The target is a bacterial transketolase N-terminal domain-containing protein: MLQISQEKELRKNPFGYDIEQLKEVALRIRRDILTMLPEAGSGHTGGPLSAADFGTALFFNEMVYDPKNPKWPDRDMWFFSFGHVTPVHYSLLAEAGFFPKRDLLKFRKLDGHLQGHPSCLDSPGIEVSSGSLGQGLSIAVGAALGSRIDKHPRRVYCLMSDGEQQEGSIWEAAMSAAHYKVDNLCGLIDFNNAQIDGKVENIMGIEPLYDKYKAFGWHAIDIDGHNYRQILDALAEAKTVKGKPTVILCRTYMGKGVSFMEDDYRWHGKPPKKEEAEKALIELGTTYQEWYQHLLNH

The starting design is a 79-residue minibinder: MSITFKDMEEVLDYLEEVMEEYPNARFYDVAAFEGSDGKKYLVLIFQLDEDRYLVFTIEFGPDDVKLIEQKIYDKSELN

Co-folded model of the target and the binder:
């Protein structure tokens, strides 16, 4: 009884930031991404930038966790299914305090712990399995079912890309989630590619995504993925849904936040050169040297 | 050692029954992998107390689902 009361009191987001504060964090996230990638000389730019706003809202307002106790049993669980497009994920973890920000400077380096995709072959502490293990949605369904067994109010979040929606195994997992009525599962899809631009011919295999999820028995919410009020309202709505999993379709722009990268497919899999990152960071209100030094000292 | 079920729903019913013996247990972690045989596995880990973990390993076959492991591990054995 007493232990349960204390756990309920402690079960909240560790930051509880309002919209103005979330925008400040997302600015740091974008600066982090643009500094990490030239140092690594590889990685993806456009997708991490497009996910920065809803990712920030999730980590700094919504999810229950403790960066000082990553395996806290009462935590919400987060699954990020893309191993090779993780700069935003690592930046969110560093900004939340899971590890020092200076570790971001070793992204994709042999002596660093932040590889191009998460690798956890022998550690039960990492939420996302990488490589040959398949999809984050299937693992997230497993976590949601596990949370049913202990009857805990824990929530499960699964970040997915729009390209991932072309895989049959996603729809197998989606069907399972709906069949088992896992209403503690919230999917977020970073929809940054063709539909905003009207390039239907290049992504014809995934539309109409909203109607597909509804037909599979999900509650679907369609938002502007850069609008904080809409993001927060969707996350709150998801918590009221019973008997169904929820998916939030986050409509975003690839490269969001940097004028010469926004909505430009050439930036999808291309890391910025140092000169390009310098221009981007100046646009974001800092310099490459200043932000590099900021990461190094934190 | 293994228990064969028709589907995952039957597995969940069984797990719920087992966990009635551990009313303070908390879902702790999940893992998934593909075995060398091409079959997919789901591992559900529950913390029983500060030192003990109950682990279920579930194997997905083409026509059935098997619980192939149900074992209590000491904290030191999970490292």
């Amino acid at each position: 009884m007493l232990q349960i009361s204390q756990e309920k009191e402690l079960r909240k987001n560790p930051f509880g930031y309002d919209i103005e504060q979330l925008k400040e964090v997302a600015l740091r996230i974008r600066r982090d991404i643009l500094t990490m990638l030239p140092e690594a000389g590889s990685g993806h730019t456009g997708g991490p930038l497009s996910a920065a706003d809803f990712g920030t809202a999730l980590f700094f307002n919504e999810m229950v966790y403790d960066p000082k106790n990553p395996k806290w049993p009462d935590r919400d669980m987060w699954f990020f299914s893309f191993g090779h497009v993780t700069p935003v994920h690592y930046s969110l973890l560093a900004e939340a305090g899971f590890f020092p920000k200076r570790d971001l400077l070793k992204f994709r380096k042999l002596d660093g712990h932040l590889q191009g995709h998460p690798s956890c072959l022998d550690s039960p502490g990492i939420e996302v399995s990488s490589g040959s293990l398949g999809q984050g949605l299937s693992i997230a369904v497993g976590a949601a079912l596990g949370s049913r067994i202990d009857k805990h109010p824990r929530r499960v979040y699964c970040l997915m890309s729009d390209g991932e929606q072309q895989e049959g195994s996603i729809w197998e997992a989606a069907m399972s989630a709906a069949h088992y009525k896992v209403d503690n599962l919230c999917g977020l899809i970073d929809f940054n590619n063709a539909q905003i631009d009207g390039k239907v011919e290049n992504i014809m295999g995934i539309e109409p995504l909203y109607d597909k999820y509804k037909a599979f028995g999900w509650h679907a919410i369609d938002i502007d993925g850069h609008n904080y009020r809409q993001i927060l309202d969707a996350l709150a709505e998801a918590k009221t849904v019973k008997g169904k999993p929820t998916v939030i379709l986050c409509r975003t722009y690839m490269g969001k936040g940097v004028s010469f990268m926004e909505d430009d497919y050439r930036w999808h899999g291309k890391p910025p050169k140092k000169e390009e990152a310098e221009k981007a960071l100046i646009e974001l209100g800092t310099t490459y040297q200043e932000w590099y030094q900021h990461l190094l000292n934190h | 050692m293994s228990i064969t079920f028709k589907d995952m729903e039957e597995v969940l019913d069984y797990l719920e029954e087992v966990m009635e013996e551990y009313p303070n247990a908390r879902f702790y972690d999940v893992a998934a992998f593909e075995g060398s045989d091409g079959k997919k596995y789901l591992v559900l880990i529950f913390q029983l107390d500060e030192d003990r973990y109950l682990v279920f390993t579930i194997e997905f076959g083409p026509d059935d689902v098997k619980l192939i492991e149900q074992k209590i591990y000491d904290k030191s054995e999970l490292n």

The site centres on a target helix that includes I139, G142, A143, L145, G146 and I149, bordered by loops carrying K71, D74, D150 and R154. The binder meets it with its first helix and its second and third strands. Every structure and binding outcome here is computed, not measured. Each design is built from, and compared with, the best so far, called the baseline.

## Design 1: A32I

Binder A32, in strand 2, rests against target I139. Is the A32I variant predicted to gain or lose affinity?

Result: Neither; predicted affinity is conserved, and A32 stays. Isoleucine reaches target S138 as well as I139, while binder L42 loses contact with target G142. The extra bulk seems tolerated without paying off.

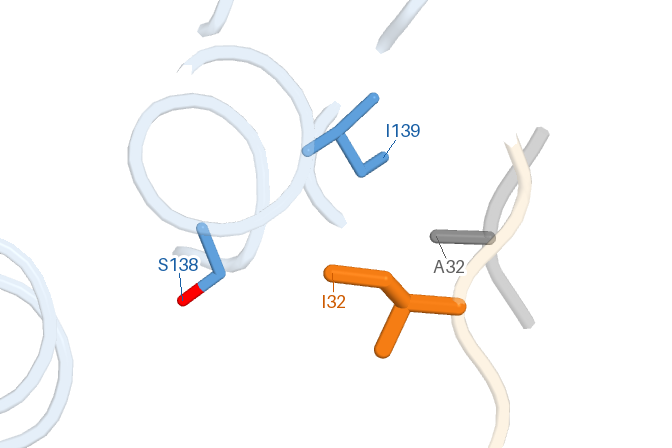
A32I beside target S138 and I139, with the old side chain gray, the new one orange and target residues blue. Dashes in these pictures mark polar contacts in a single prediction; the description keeps to bonds found in a majority of the models.

## Design 2: E16Y

Binder E16, in helix 1, lies against target I149. Which direction does predicted binding move with E16Y?

Result: Sharply downward, so E16 stays. The variant cannot be placed reliably on the target, leaving no contacts to explain the loss.

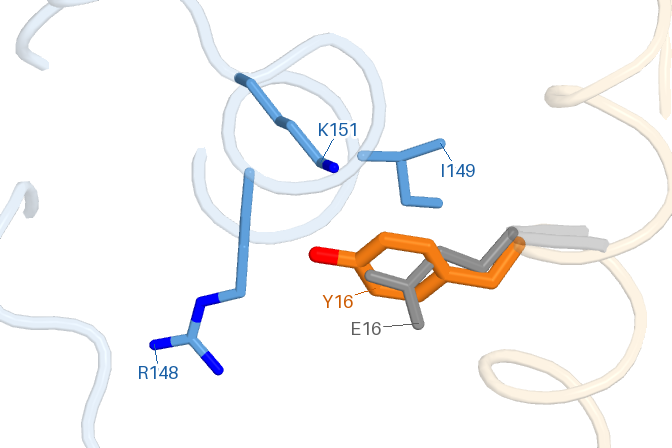
E16Y with target R148, I149 and K151.

## Design 3: F27L

Binder F27, in strand 2, sits among target M77, A143, G146 and R154, with backbone hydrogen bonds to D150 and R154. Does F27L weaken or strengthen the modelled association?

Result: It strengthens it, and F27L enters the baseline. Leucine keeps the same packing partners and the bond to D150, although the bond to R154 goes and binder V30 loses target F79. A smaller, nonaromatic side chain may fit this hollow more comfortably, but the contacts alone do not explain the gain.

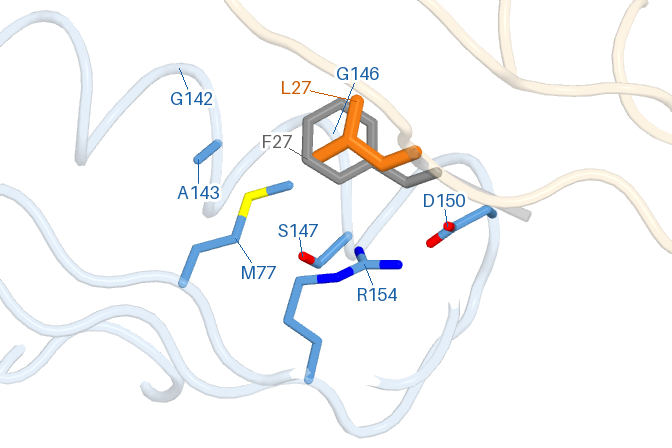
F27L among target M77, A143, G146, D150 and R154.

## Design 4: D29E

Binder D29, in strand 2, forms a salt bridge with target K71. How does D29E rate as a modification to predicted binding?

Result: Neutral, most likely, and D29 stays. Glutamate makes the same salt bridge, so its extra length apparently adds nothing.

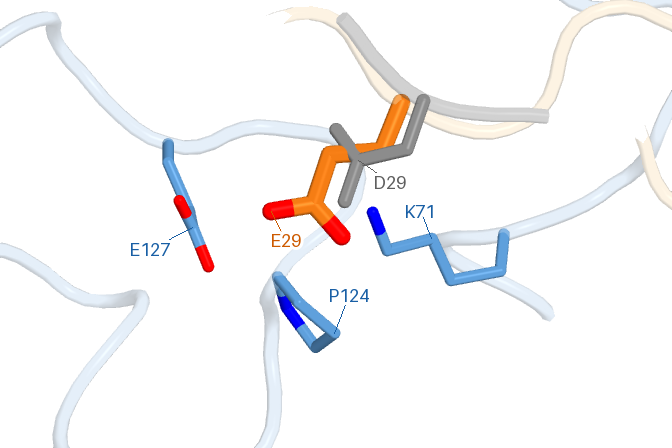
D29E near target K71, P124 and E127.

## Design 5: L44W

Binder L44, in strand 3, only grazes target G142 and I149. Is L44W expected to give a better binder, a worse one or an equivalent?

Result: A better binder by prediction, and L44W is carried forward. Tryptophan hydrogen-bonds to the backbone of target G142 and lies against I149. Elsewhere, binder E16 trades target I149 for a salt bridge with K151, binder V30 trades target I139 for F79, and binder L27 loses target G146. Glycine leaves the target backbone exposed, and the large indole probably fills space that leucine could not, while its NH supplies a donor.

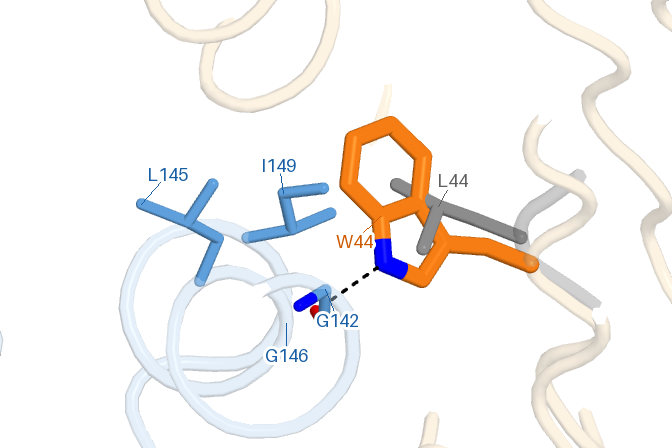
L44W facing target G142, L145, G146 and I149.

## Design 6: A32L/F46Y

Binder A32 now just brushes target I139, while binder F46, in strand 3, contacts target I149 and D150. Good or bad for predicted binding: A32L/F46Y?

Result: Good, and both replacements join the baseline. L32 meets target S138. Y46 keeps the old ring's partners and adds packing and a hydrogen bond to the backbone of target G146. Binder L27 regains G146 and binder W44 reaches target L145, while binder E16 and L42 lose target K151 and G142, respectively. The new hydroxyl plausibly suits another exposed stretch of backbone, but neither replacement is tested alone, so the credit belongs to the pair.

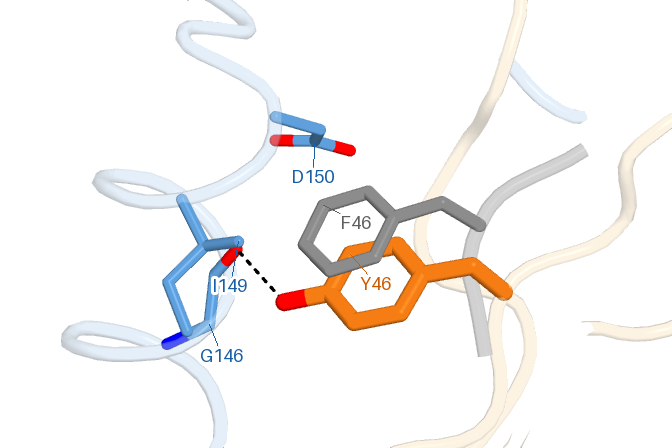
F46Y with target G146, I149 and D150.

## Design 7: M8L/K40E

Binder M8, in helix 1, leans on target Y180, and binder K40, in strand 3, scarcely reaches target E172. Does M8L/K40E gain or lose computed affinity?

Result: Neither, and the baseline stands. L8 still meets Y180, while E40 has no lasting target contact. One hydrophobic side chain seems to substitute for another, and position 40 is probably too peripheral for its charge to matter much.

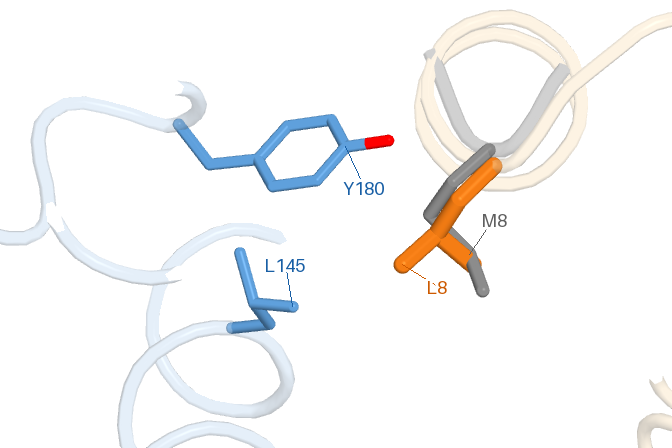
M8L beside target L145 and Y180.

## Design 8: L32V

Binder L32 touches target S138. Which way does modelled binding move with L32V?

Result: Nowhere; it stays flat, and L32 remains. Valine contacts target I139 instead. Together with A32I, this suggests that the position accepts aliphatic side chains of several sizes.

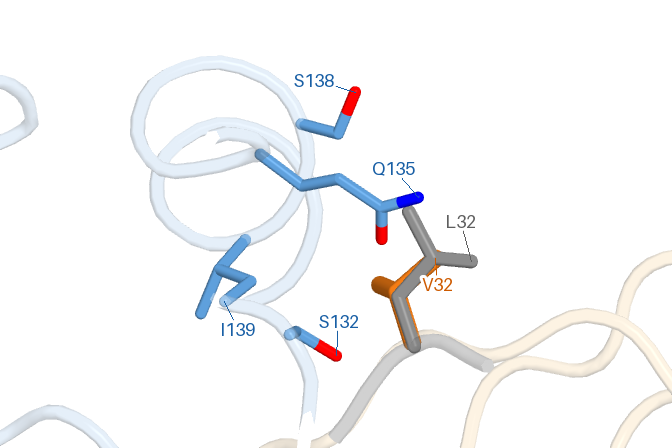
L32V near target S132, Q135, S138 and I139.

## Design 9: L15W

Binder L15, in helix 1, rests on target I149. Does L15W weaken or strengthen the predicted association?

Result: It weakens it greatly, so L15 stays. Tryptophan still touches I149, and binder L27 gains a backbone hydrogen bond to target R154. However, target R148 loses its salt bridges with binder E9 and D13 and its packing with binder L12. The bulky ring may nudge helix 1 out of position.

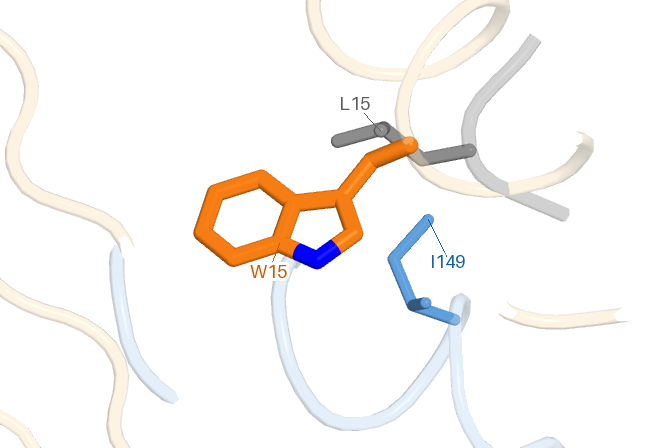
L15W next to target I149.

## Design 10: R26K

Binder R26, in strand 2, lies against target P73 and H152 and forms a salt bridge with D74. How does R26K rate for computed binding?

Result: Most likely neutral, and R26 stays. Lysine preserves these interactions and also packs against D74, so either positive side chain appears to serve.

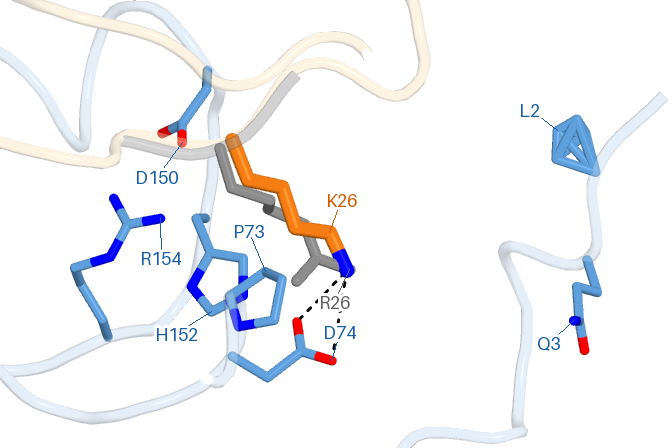
R26K among target P73, D74, H152 and their neighbours.

## Design 11: E9W

Binder E9, in helix 1, makes a salt bridge with target R148. Is E9W predicted to be a better, worse or equivalent binder?

Result: A far worse one, so E9 is kept. Tryptophan lies against target R148 and Y180, and binder L42 regains target G142, but the salt bridge is gone. Added packing apparently cannot replace this charge pairing.

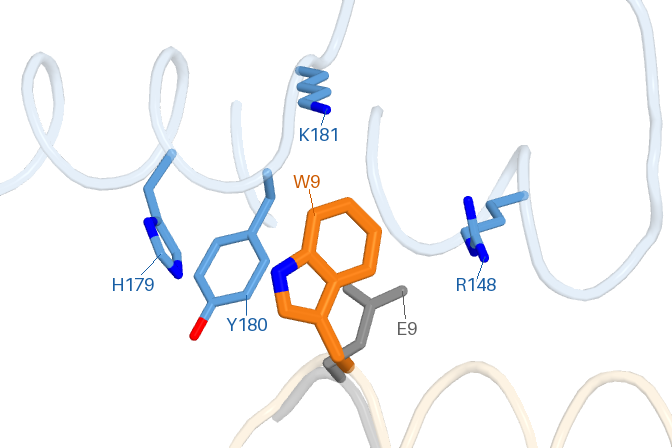
E9W with target R148, H179, Y180 and K181.

## Design 12: R26Q

Binder R26 still pairs its charge with target D74, alongside P73 and H152. Is R26Q good or bad for modelled binding?

Result: Bad, and R26 remains. Glutamine keeps the packing and hydrogen-bonds to D74 and H152, but cannot form a salt bridge. Since lysine is tolerated, positive charge is probably what matters here.

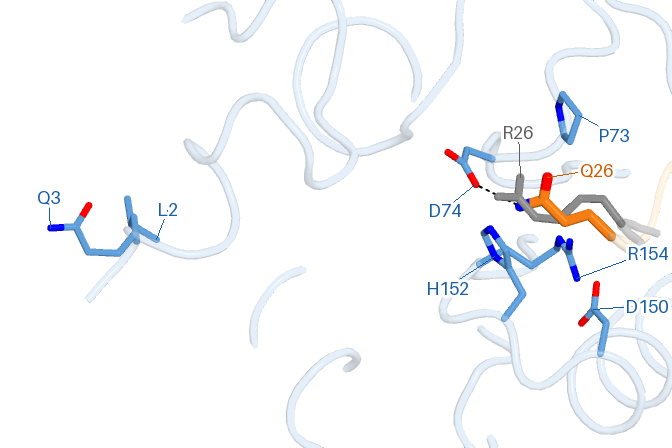
R26Q among target P73, D74, H152 and their neighbours.

## Design 13: D29E

In the present baseline, binder D29 only skims target C120 and E127. Does D29E gain or lose predicted affinity in this setting?

Result: Neither, and D29 stays. Glutamate restores the salt bridge with target K71, which suggests that this pairing contributes little overall.

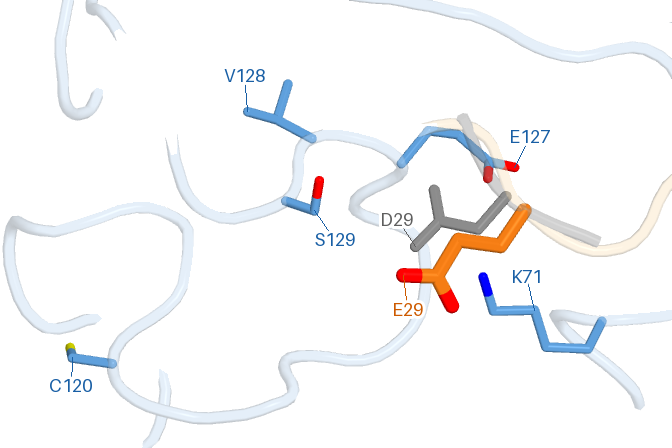
D29E near target K71, C120 and E127.

## Design 14: D29P

Binder D29 remains in marginal contact with target C120 and E127. Which direction does computed binding move with D29P?

Result: Steeply downward, and the baseline holds. The binder shifts on the target, leaving proline faintly touching target E172 and S176. Binder L12 loses target L145, and binder D13 and E16 lose their salt bridges with target R148. Proline restricts the backbone and lacks an amide hydrogen, so it may distort strand 2 and unseat the wider interface.

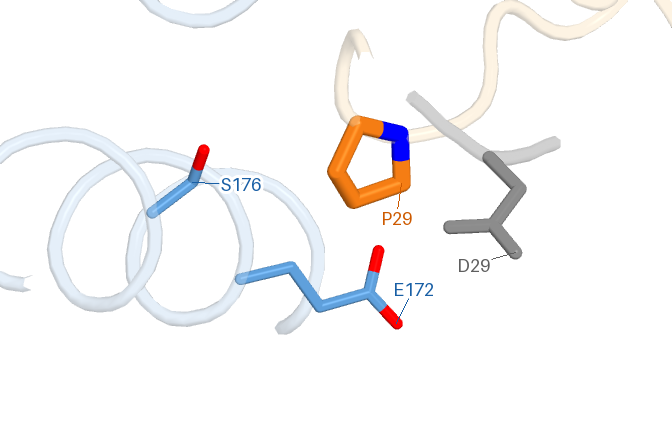
D29P near target E172 and S176, with the old binder laid onto the new pose.

## What the predictions favor

The best design is F27L/A32L/L44W/F46Y, predicted to bind far better than the start: MSITFKDMEEVLDYLEEVMEEYPNARLYDVALFEGSDGKKYLVWIYQLDEDRYLVFTIEFGPDDVKLIEQKIYDKSELN

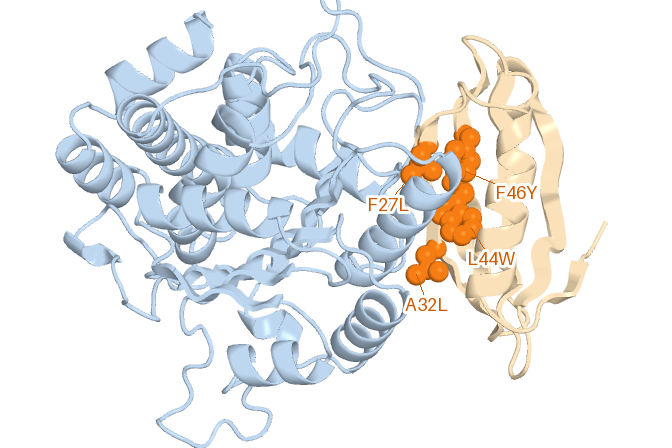
The final complex, with the target pale blue, the binder pale orange and side chains that differ from the start as orange spheres.

The predictions favor a hydrophobic core that also hydrogen-bonds to the target helix at its glycines. Binder W44 bonds to target G142, and binder Y46, introduced together with L32, bonds to target G146. Leucine is preferred to phenylalanine at binder position 27, with V30 packing nearby, while binder L12, L15 and M19 cover target I149.

Around this core, the models favor complementary charge: binder E9, D13 and E16 facing target R148, and arginine or lysine at binder position 26 facing target D74. There is latitude elsewhere on the binder, with various aliphatic residues accepted at 32, either acid at 29, and M8L/K40E as a pair. The predictions argue against large aromatics at positions 9, 15 and 16, loss of the positive charge at 26, and proline at 29.